Interviewer: The chemical problem here is a mixed surface. A greasy patch around Phe41 and Leu61 lies beside acidic Asp38, Asp40 and Glu59, with loops offering mostly backbone. How does one binder satisfy all of that? The target is the sulfur carrier protein ThiS from Vampirovibrio.
Target sequence: MMQLLVNGEPHQVPEATSVQDLLNQLGYEPKAIAVAVDGDFVPKHQYATLALRPAQSVEVLSPMQGG
Starting antibody, heavy-chain and light-chain variable domains: VH: QVQLVQSGAEVKKPGSSVKVSCKASGGDIYLAIASWVRQAPGQGLEWMGWILSVIGMTNYAQKFQGRVIITADESSNTAYMELNSLKSEDTAVYYCAKGRILGVRPGTNLLTQVIDIWGQGTMVTVSS VL: DIVLTQTPLSLPVSLGDQASISCRSSQSLVGSNGFLSLHWYLQKPGQSPKLLIYKISNRYSGVPDRFSGSGSGTDFTLKISRVEAEDLGVYFCSQDSDSQTPTFGAGTKLELK

Predicted starting complex, target first:
């Protein structure tokens, strides 16, 4: 298990959790979101393959408010 | 790493429009906050607006609301700023810029950022 | 809009001097919904601005440790411990808030003599 910050809150996840795995665990719907890791947006095609590391900051922007 | 290259200088008459392009390399402008900032000769910096294309958000300074249109084209990796109804006081260097996310307010899509990469600037001269 | 007031507007120095530049905001950035981010940029002659310091005190990648930022509330300071020729230019403070329009200070020109 490792700890991430997600929108400023601690979350515990398995080691080598991908961006997509995190979104699934948190219940985010797959369309029209944007994810930044340590301040940089991640291309959607990398969500399934980009493994997160301990203590990284993940910011999830949801368009539910904008669209 | 990321580089922003802007279109060339323009000379315009009052009442016309200008559209400045900003091509990104080494990164995807569609996934970036693309900001536009201008600088009149001998003066300071003035924020005009930004676009975050991946979620369809734009934000314009009130001063430019109704005159500025900021867009981006994913296929060409290029952002654009169009300024309409030009006046002589619009004479300035126009910069495109890329931001990094600093935080999202919990439970919202409100964000803060910092501009970390700037284009080389585009001089727009408005004269009759 | 938040007004950022920089002092001095011009700062003559000799190489090797310590330099200090002040930025004062027209309001505290602590609000009911607000997040303050205060940043510093350097614009060298004929160039676009470049990021130096973000979030008051964090040096951007590649920025020498002779640059430091500090402050809180409405008062913020950029210091250069030993000015080098490459440090000459105009320094801008900037604020970014998730609820208000980003703004810049008018700039401080760091120049020889």
């Amino acid at each position: 298990m490792m700890q991430l910050l997600v929108n400023g809150e601690p979350h515990q996840v398995p080691e080598a959790t991908s961006v997509q795995d995190l979104l699934n665990q948190l219940g985010y719907e797959p369309k029209a979101i944007a994810v930044a890791v340590d301040g940089d947006f991640v291309p959607k095609h990398q969500y399934a393959t980009l493994a997160l590391r301990p203590a990284q900051s993940v910011e999830v922007l949801s368009p539910m408010q904008g669209g | 790493q990321v580089q922003l290259v802007q279109s060339g200088a323009e000379v315009k008459k009052p009442g016309s429009s200008v559209k400045v392009s900003c091509k990104a390399s080494g990164g995807d402008i569609y996934l970036a906050i693309a900001s536009w900032v201008r600088q009149a000769p001998g003066q300071g910096l003035e924020w005009m607006g930004w676009i975050l294309s991946v979620i369809g958000m734009t934000n314009y300074a009130q001063k430019f609301q109704g005159r500025v249109i900021i867009t981006a084209d994913e296929s060409s990796n290029t952002a654009y700023m169009e300024l309409n109804s030009l006046k002589s006081e619009d004479t300035a260097v126009y910069y495109c810029a890329k931001g990094r996310i600093l935080g999202v307010r919990p439970g919202t899509n409100l964000l803060t950022q910092v501009i970390d990469i700037w284009g080389q600037g585009t001089m727009v001269t408005v004269s009759s | 809009d938040i007004v950022l007031t920089q002092t001095p507007l011009s700062l003559p120095v000799s190489l090797g001097d310590q330099a200090s530049i002040s930025c004062r905001s027209s309001q505290s950035l602590v609000g009911s919904n607000g997040f303050l981010s205060l940043h510093w940029y350097l614009q060298k002659p004929g160039q676009s601005p470049k990021l130096l310091i973000y979030k008051i005190s964090n040096r951007y990648s590649g920025v020498p440790d002779r640059f430091s930022g500090s402050g809180s509330g409405t008062d913020f300071t950029l210091k250069i411990s030993r000015v080098e020729a490459e440090d000459l230019g105009v320094y801008f403070c900037s604020q970014d808030s998730d609820s208000q329009t980003p703004t810049f200070g008018a700039g401080t020109k760091l120049e020889l003599k």

Designer: Mostly through the heavy-chain, whose residues I number sequentially along the chain as shown. Leu31 sits against target Pro43, Leu52 against Phe41 and Ile55 against Leu61. In the third loop, Arg100 pairs with Asp40, Ile101 covers Ala36, Gly39, Phe41 and Glu59, and Val104 lies against Glu59 and Leu61. Bear in mind that the structures and the changes in binding are all computed; nobody has measured them here.

Interviewer: Take heavy-chain Ile33Phe/Ile101Val first. Does this double substitution weaken the interaction between binder and target?

Designer: No, the predicted interaction is essentially unaffected, so the parent sequence stays. Phe33 touches Phe41 only lightly, as Ile33 does. Val101 keeps every contact of Ile101, including the backbone-to-backbone hydrogen bond with Gly39. Presumably valine is still greasy and large enough for this spot.

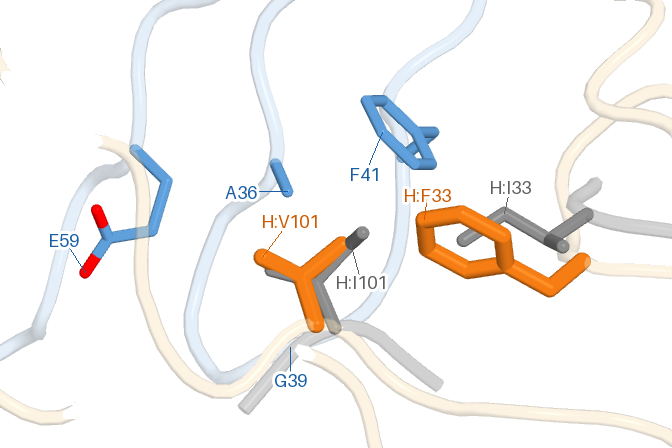
Heavy-chain Ile33Phe and Ile101Val near target Ala36, Gly39, Phe41 and Glu59, with old side chains gray, new ones orange and target residues blue. Throughout, dashed lines are the polar contacts of just the one model drawn; the text goes by what most predictions agree on, which may be fewer bonds.

Interviewer: What is the expected binding outcome of heavy-chain Leu52Asp/Gly103Ser?

Designer: Probably diminished binding, so the parent stays. Leu52 rests on Phe41, while Gly103 only grazes Glu59. The model offers no trustworthy placement for the variant, so contacts can't explain the drop. A charged aspartate is a plausible culprit beside an aromatic ring, but the serine isn't tested separately.

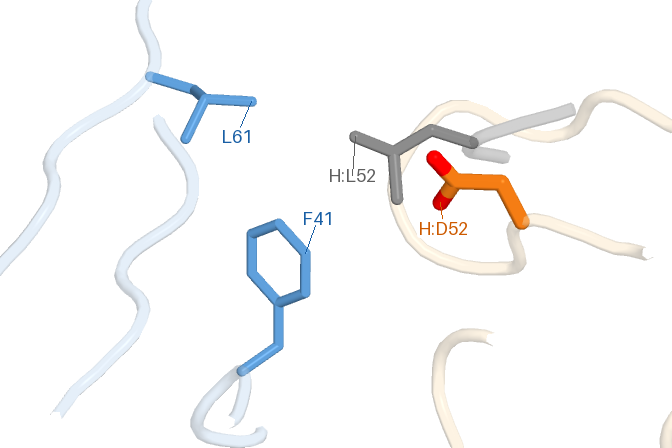
Heavy-chain Leu52Asp near target Phe41 and Leu61.

Interviewer: Now Gly103Leu/Pro106His, also in the heavy-chain. Is this variant better, worse or the same as the parent sequence for binding?

Designer: Better, by prediction, and it becomes the new parent sequence. Leu103 now lies against Asn7, where glycine has no side chain to offer. His106 makes only light contact with Asn7 and Tyr28. Nearby, the backbone of Val104 gains a hydrogen bond to Asn7, and Asn109 gains a backbone pairing with Ser62. The added leucine surface may help, though the two substitutions arrive together.

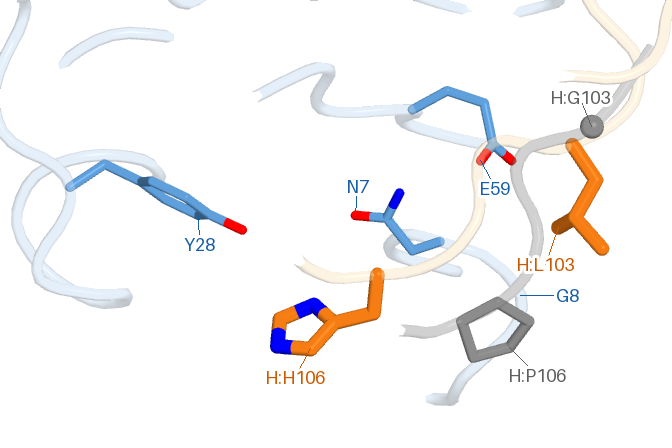
Heavy-chain Gly103Leu and Pro106His near target Asn7, Gly8, Tyr28 and Glu59.

Interviewer: How is the favourability of binding affected by heavy-chain Arg100Pro?

Designer: It goes down sharply in the prediction, and the parent is kept. Arg100 forms a salt bridge with Asp40, and its side chain hydrogen-bonds to the backbone of Asp38. Proline has no charge to offer an acidic loop, which probably matters, though the variant's modelled position is too uncertain to show what replaces those bonds.

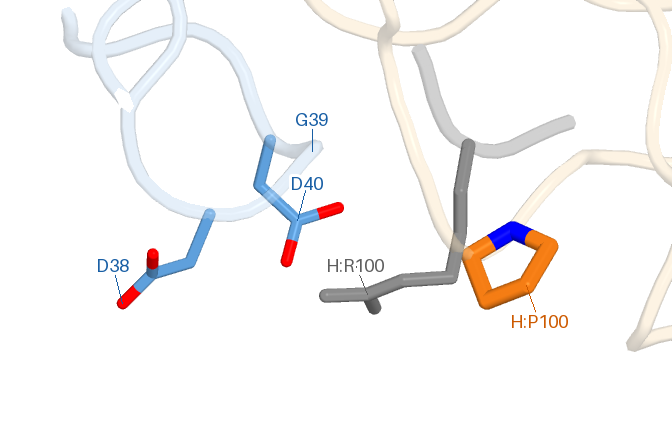
Heavy-chain Arg100Pro near target Asp38, Gly39 and Asp40, with the variant laid onto the earlier design's pose.

Interviewer: How would heavy-chain Gly107Asn/Asn109Tyr change the interaction with the target?

Designer: It would weaken it, according to the prediction, so the parent stands. Tyr109 does gain contact with Ser62 and Met64, and His106 picks up hydrogen bonds to Asn7 and Glu59. But Asn107 finds no lasting partner, the binder shifts, and Ile101 loses Ala36, Gly39 and Glu59. The new contacts seem not to repay that loss; which substitution causes it is unclear.

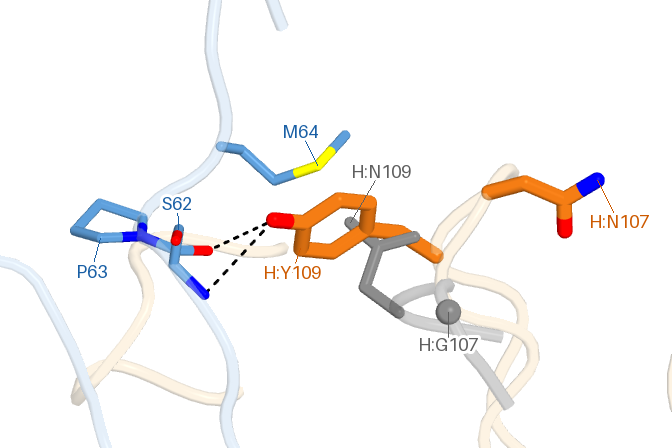
Heavy-chain Gly107Asn and Asn109Tyr near target Ser62, Pro63 and Met64, with the old binder laid onto the new pose.

Interviewer: Back to position 100 with heavy-chain Arg100Ser. Does it weaken or strengthen the binder's grip?

Designer: It weakens the predicted grip by a large margin, and the parent stays. Ser100 only brushes Gly39 and Asp40, so the salt bridge is gone. Ile101 also loses Ala36 and Glu59. His106 gains contacts with Asn7, but they don't rescue the prediction. The likely reason is that serine is short and uncharged opposite an acidic residue.

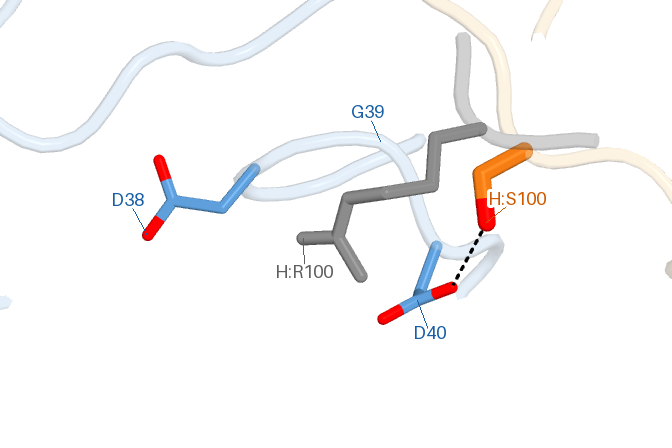
Heavy-chain Arg100Ser near target Asp38, Gly39 and Asp40.

Interviewer: Does heavy-chain Ile55Pro/Ile101Leu weaken the interaction?

Designer: Yes, the prediction is plainly weaker, and the parent is retained. Pro55 actually gains contact with Leu61, Ser62 and Pro63. Leu101 keeps its backbone bond to Gly39 but loses Ala36. The binder also shifts, costing the salt bridge between Lys98 and Asp40 and the contact of Leu31 with Phe41. Losing that charge pair may outweigh the gains, but neither substitution can be blamed alone.

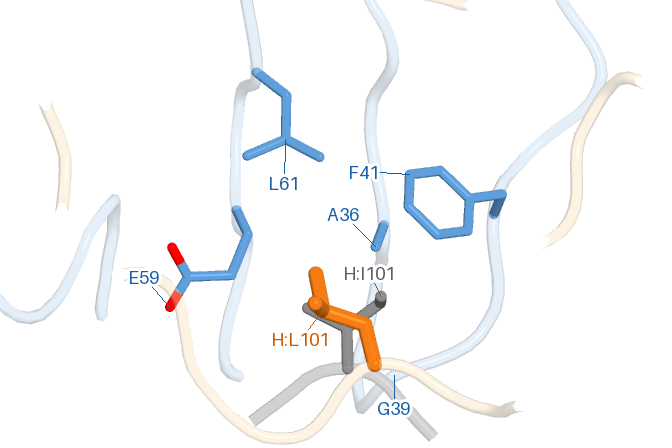
Heavy-chain Ile101Leu near target Ala36, Gly39, Phe41, Glu59 and Leu61.

Interviewer: What binding outcome do you expect from heavy-chain Arg100Lys/Gly107Arg?

Designer: Probably improved binding, and this variant becomes the parent sequence. Lys100 keeps the salt bridge with Asp40 and lies against Gly39, though the bond to Asp38 goes. Gly107 makes only glancing contacts; Arg107 rests on Tyr28 and Gln65, and its side chain hydrogen-bonds to the backbone of Leu26. A long polar side chain plausibly reaches what glycine can't, but the credit remains shared.

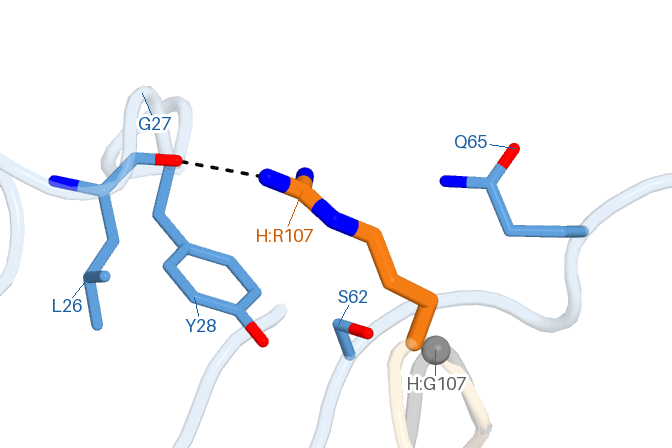
Heavy-chain Gly107Arg near target Leu26, Gly27, Tyr28, Ser62 and Gln65.

Interviewer: Heavy-chain Leu103Gly puts glycine back on its own. Is it better, worse or the same as the parent sequence?

Designer: Worse, the model predicts, so Leu103 stays. The leucine's contact with Asn7 disappears, leaving a faint touch on Glu59. As this is a single substitution, it isolates the position: the side chain itself appears to contribute, probably through the surface it buries.

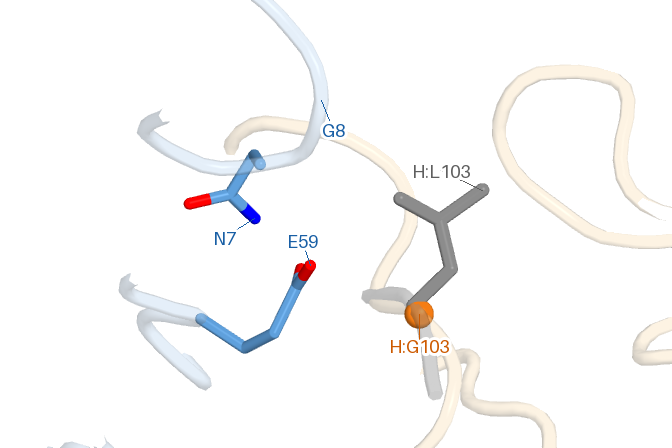
Heavy-chain Leu103Gly near target Asn7, Gly8 and Glu59.

Interviewer: How does heavy-chain Ala32Ile/Asn109Tyr affect the favourability of binding?

Designer: It goes down by a large predicted amount, and the parent is unchanged. Position 32 has no lasting contact before or after. Tyr109 reaches Leu61, Ser62 and Met64, yet the binder shifts again: Ile101 loses Ala36 and Glu59, and Leu103 loses Asn7. The tyrosine's bulk may be what disturbs the fit, though Ile32 isn't ruled out.

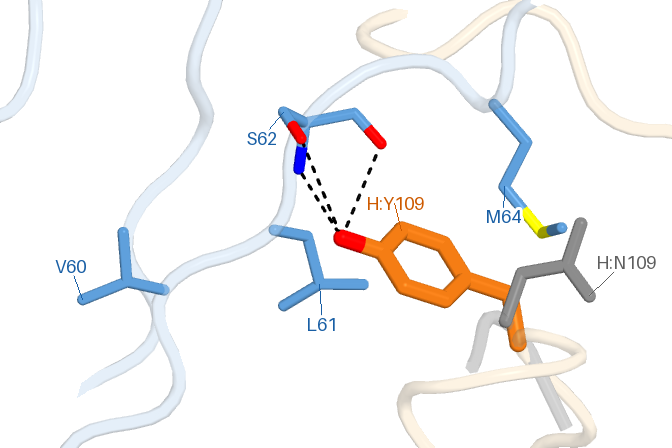
Heavy-chain Asn109Tyr near target Val60, Leu61, Ser62 and Met64, with the old binder laid onto the new pose.

Interviewer: How would heavy-chain Arg107Glu/Thr108Ser change the interaction?

Designer: It would weaken it, by prediction, and the parent stands. Glu107 only skims Gln65 and Gly66, losing the Leu26 bond and the Tyr28 contact. Ser108 loses its hydrogen bonds with Ser62 and its contact with Met64. His106 gains Asn7 and Tyr28, without making up the difference. Glutamate reverses the charge of arginine, a likely problem, but this pair alone doesn't separate the two effects.

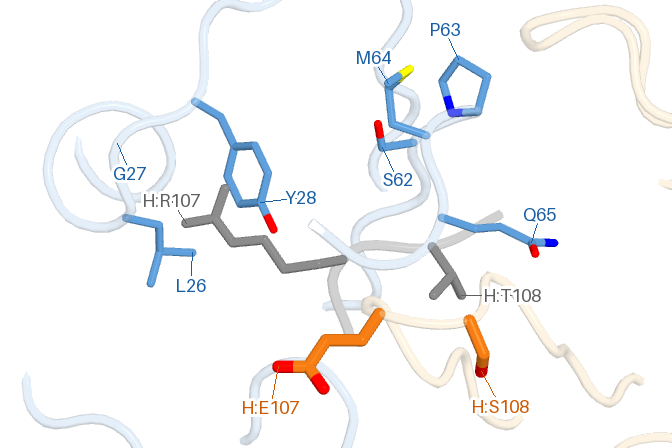
Heavy-chain Arg107Glu and Thr108Ser near target Leu26, Gly27, Tyr28, Ser62, Pro63, Met64 and Gln65.

Interviewer: Does heavy-chain Ile101Thr, alone this time, weaken or strengthen the grip?

Designer: It weakens it greatly in the prediction, so Ile101 remains. Thr101 merely grazes Gly39 and Phe41, and the backbone bond to Gly39 is lost. The binder shifts, taking away Leu103's contact with Asn7 and Arg107's bond to Leu26. Threonine is about valine's size but more polar, so polarity is the probable fault at this greasy spot.

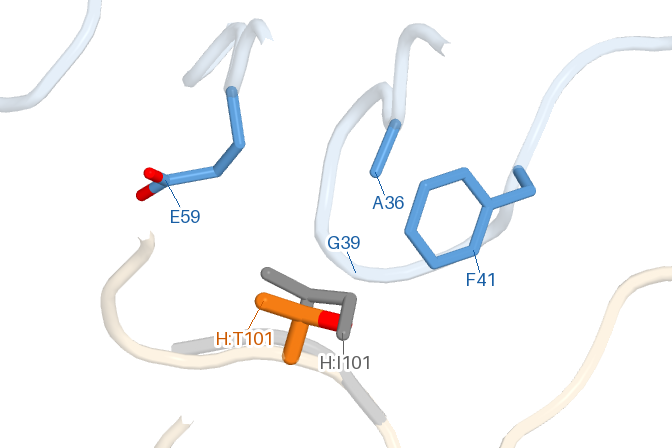
Heavy-chain Ile101Thr near target Ala36, Gly39, Phe41 and Glu59.

Interviewer: Does heavy-chain Thr108Ser/Leu111Phe weaken the interaction?

Designer: No, it is predicted to be essentially unaffected, and the parent is kept. Ser108 retains both backbone hydrogen bonds to Ser62 and gives up only the contact with Met64. Phe111 still covers Leu61, as Leu111 does. The backbone bonds probably matter more than the lost methyl group.

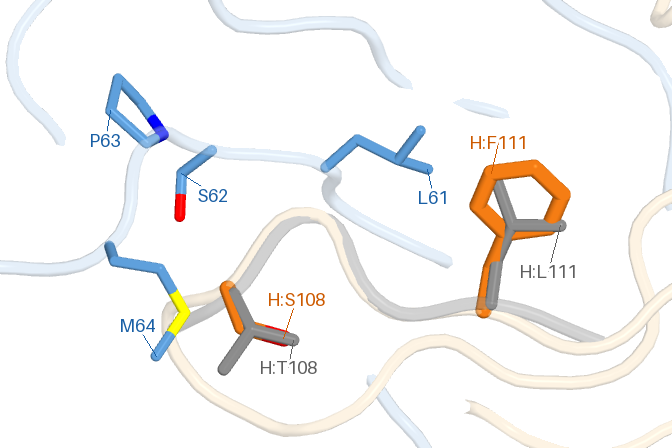
Heavy-chain Thr108Ser and Leu111Phe near target Leu61, Ser62, Pro63 and Met64.

Interviewer: What is the expected outcome of heavy-chain Ile101Val/Val104Asp?

Designer: Probably much diminished binding, so the parent stays. The model can't place this variant reliably, so there are no new contacts to read. Val101 is tolerated earlier, in a different parent, which casts suspicion on Asp104: a negative charge where valine sits against Glu59 and Leu61.

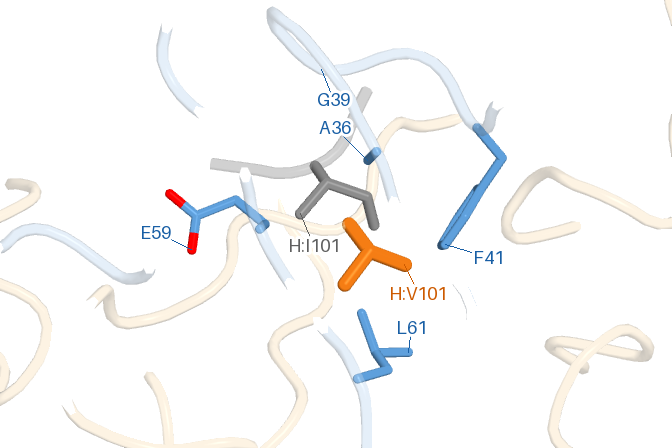
Heavy-chain Ile101Val near target Ala36, Gly39, Phe41, Glu59 and Leu61, with the variant laid onto the earlier design's pose.

Interviewer: And heavy-chain Ile55Phe: better, worse or the same as the parent sequence?

Designer: Better, by prediction, and it becomes the parent sequence. Ile55 rests on Leu61 alone; Phe55 covers Ile33, Ala34, Leu61 and Ser62. This is a single substitution, so the gain belongs to it, most likely because the larger aromatic side chain covers more of the greasy surface.

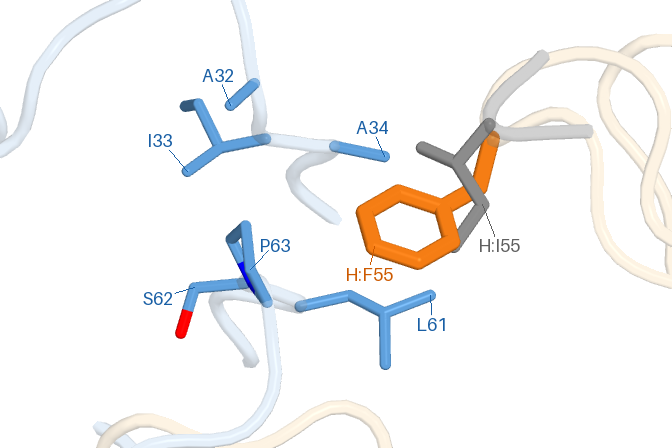
Heavy-chain Ile55Phe near target Ala32, Ile33, Ala34, Leu61, Ser62 and Pro63.

Interviewer: How is binding favourability affected by heavy-chain Leu103Gly/Arg107Gly?

Designer: It drops steeply in the prediction, and the parent holds. Gly103 loses Asn7, and Gly107 loses both Leu26 and Tyr28. Leu31 and Val54 also come away from Phe41. Removing two side chains plausibly strips away too much contact, though their shares can't be divided.

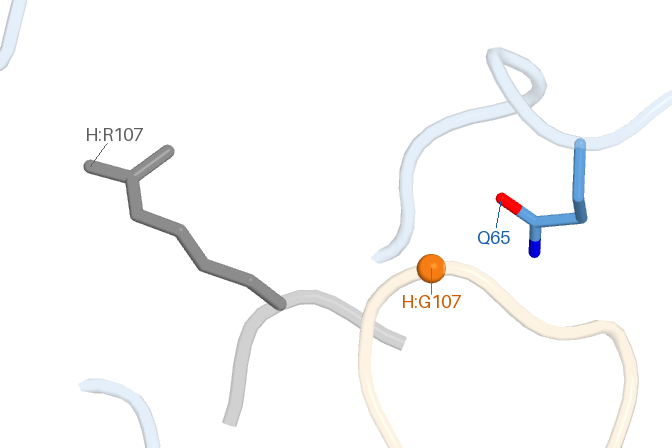
Heavy-chain Arg107Gly near target Gln65, with the old binder laid onto the new pose.

Interviewer: How would heavy-chain Ile101Ala/Thr108Tyr change the interaction?

Designer: It would weaken it severely, the model predicts, and the parent remains. There is again no dependable placement, so the contacts are silent. Alanine is probably too small to replace isoleucine over Ala36 and Phe41, but Tyr108 may share the blame.

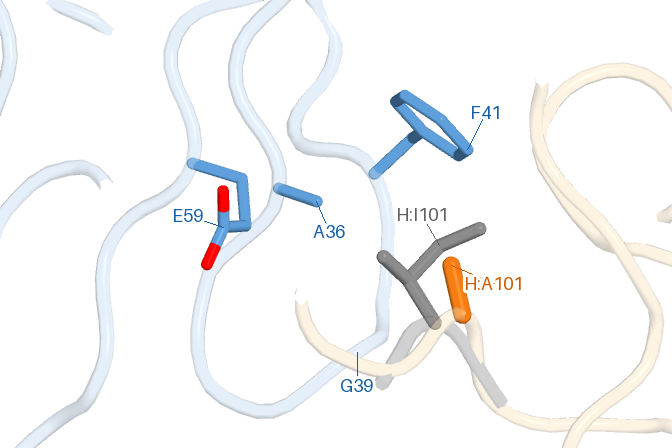
Heavy-chain Ile101Ala near target Ala36, Gly39, Phe41 and Glu59.

Interviewer: Does heavy-chain Lys98Arg/Val104Phe weaken or strengthen the grip?

Designer: It weakens the predicted grip heavily, so the parent sequence stands. Arg98 preserves the salt bridge with Asp40. Phe104 keeps its backbone bond to Glu59 but loses the one to Asn7, along with contact on Glu59 and Val60. Phenylalanine is probably too bulky here, although Arg98 isn't tested alone.

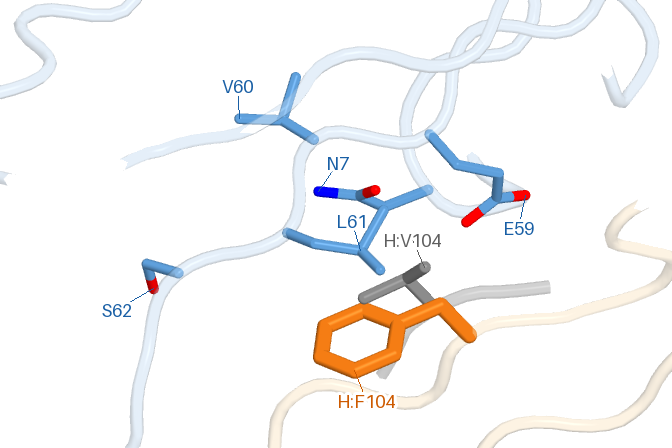
Heavy-chain Val104Phe near target Asn7, Glu59, Val60, Leu61 and Ser62.

Interviewer: Which design stands at the end?

Designer: The one carrying heavy-chain Ile55Phe, Arg100Lys, Gly103Leu, Pro106His and Gly107Arg. It is predicted to bind far better than the starting antibody, with a confidently modelled interface.
Final design, heavy-chain and light-chain: VH: QVQLVQSGAEVKKPGSSVKVSCKASGGDIYLAIASWVRQAPGQGLEWMGWILSVFGMTNYAQKFQGRVIITADESSNTAYMELNSLKSEDTAVYYCAKGKILLVRHRTNLLTQVIDIWGQGTMVTVSS VL: DIVLTQTPLSLPVSLGDQASISCRSSQSLVGSNGFLSLHWYLQKPGQSPKLLIYKISNRYSGVPDRFSGSGSGTDFTLKISRVEAEDLGVYFCSQDSDSQTPTFGAGTKLELK

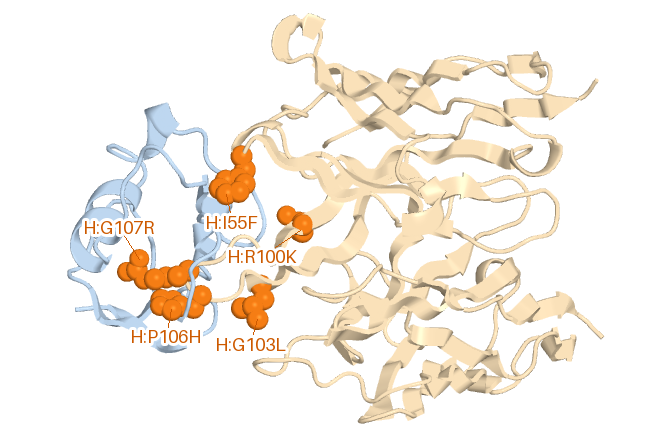
The whole final complex, target pale blue and binder pale orange, with side chains that differ from the start as orange spheres.

Interviewer: So what does this target want from a binder?

Designer: The predictions favor a heavy-chain third loop with a few firm demands. Position 100 needs a positive charge for Asp40: lysine and arginine both serve, while proline and serine fail badly. Position 101 needs a greasy, branched side chain over Ala36 and Phe41. Valine can stand in for isoleucine, threonine can't, and alanine and leucine look poor in company with other substitutions. Position 103 favors leucine over glycine against Asn7. Position 104 appears to want valine, neither charged nor bulkier, though both alternatives come paired. Position 107 seems to suit arginine, reaching Leu26 and Tyr28; asparagine, glutamate and a return to glycine all appear in weaker variants, never alone.

In the second loop, position 55 rewards a broad aromatic over Leu61 and its neighbours, and position 52 probably should stay greasy against Phe41. At 108, the backbone bonds to Ser62 seem to count for more than the side chain, since serine is tolerated alongside Phe111. Be wary of tyrosine at 109: both times it gains local contacts, the binder shifts and the prediction worsens. The broader lesson is to judge a substitution by what the whole interface keeps, not only by what the new side chain touches.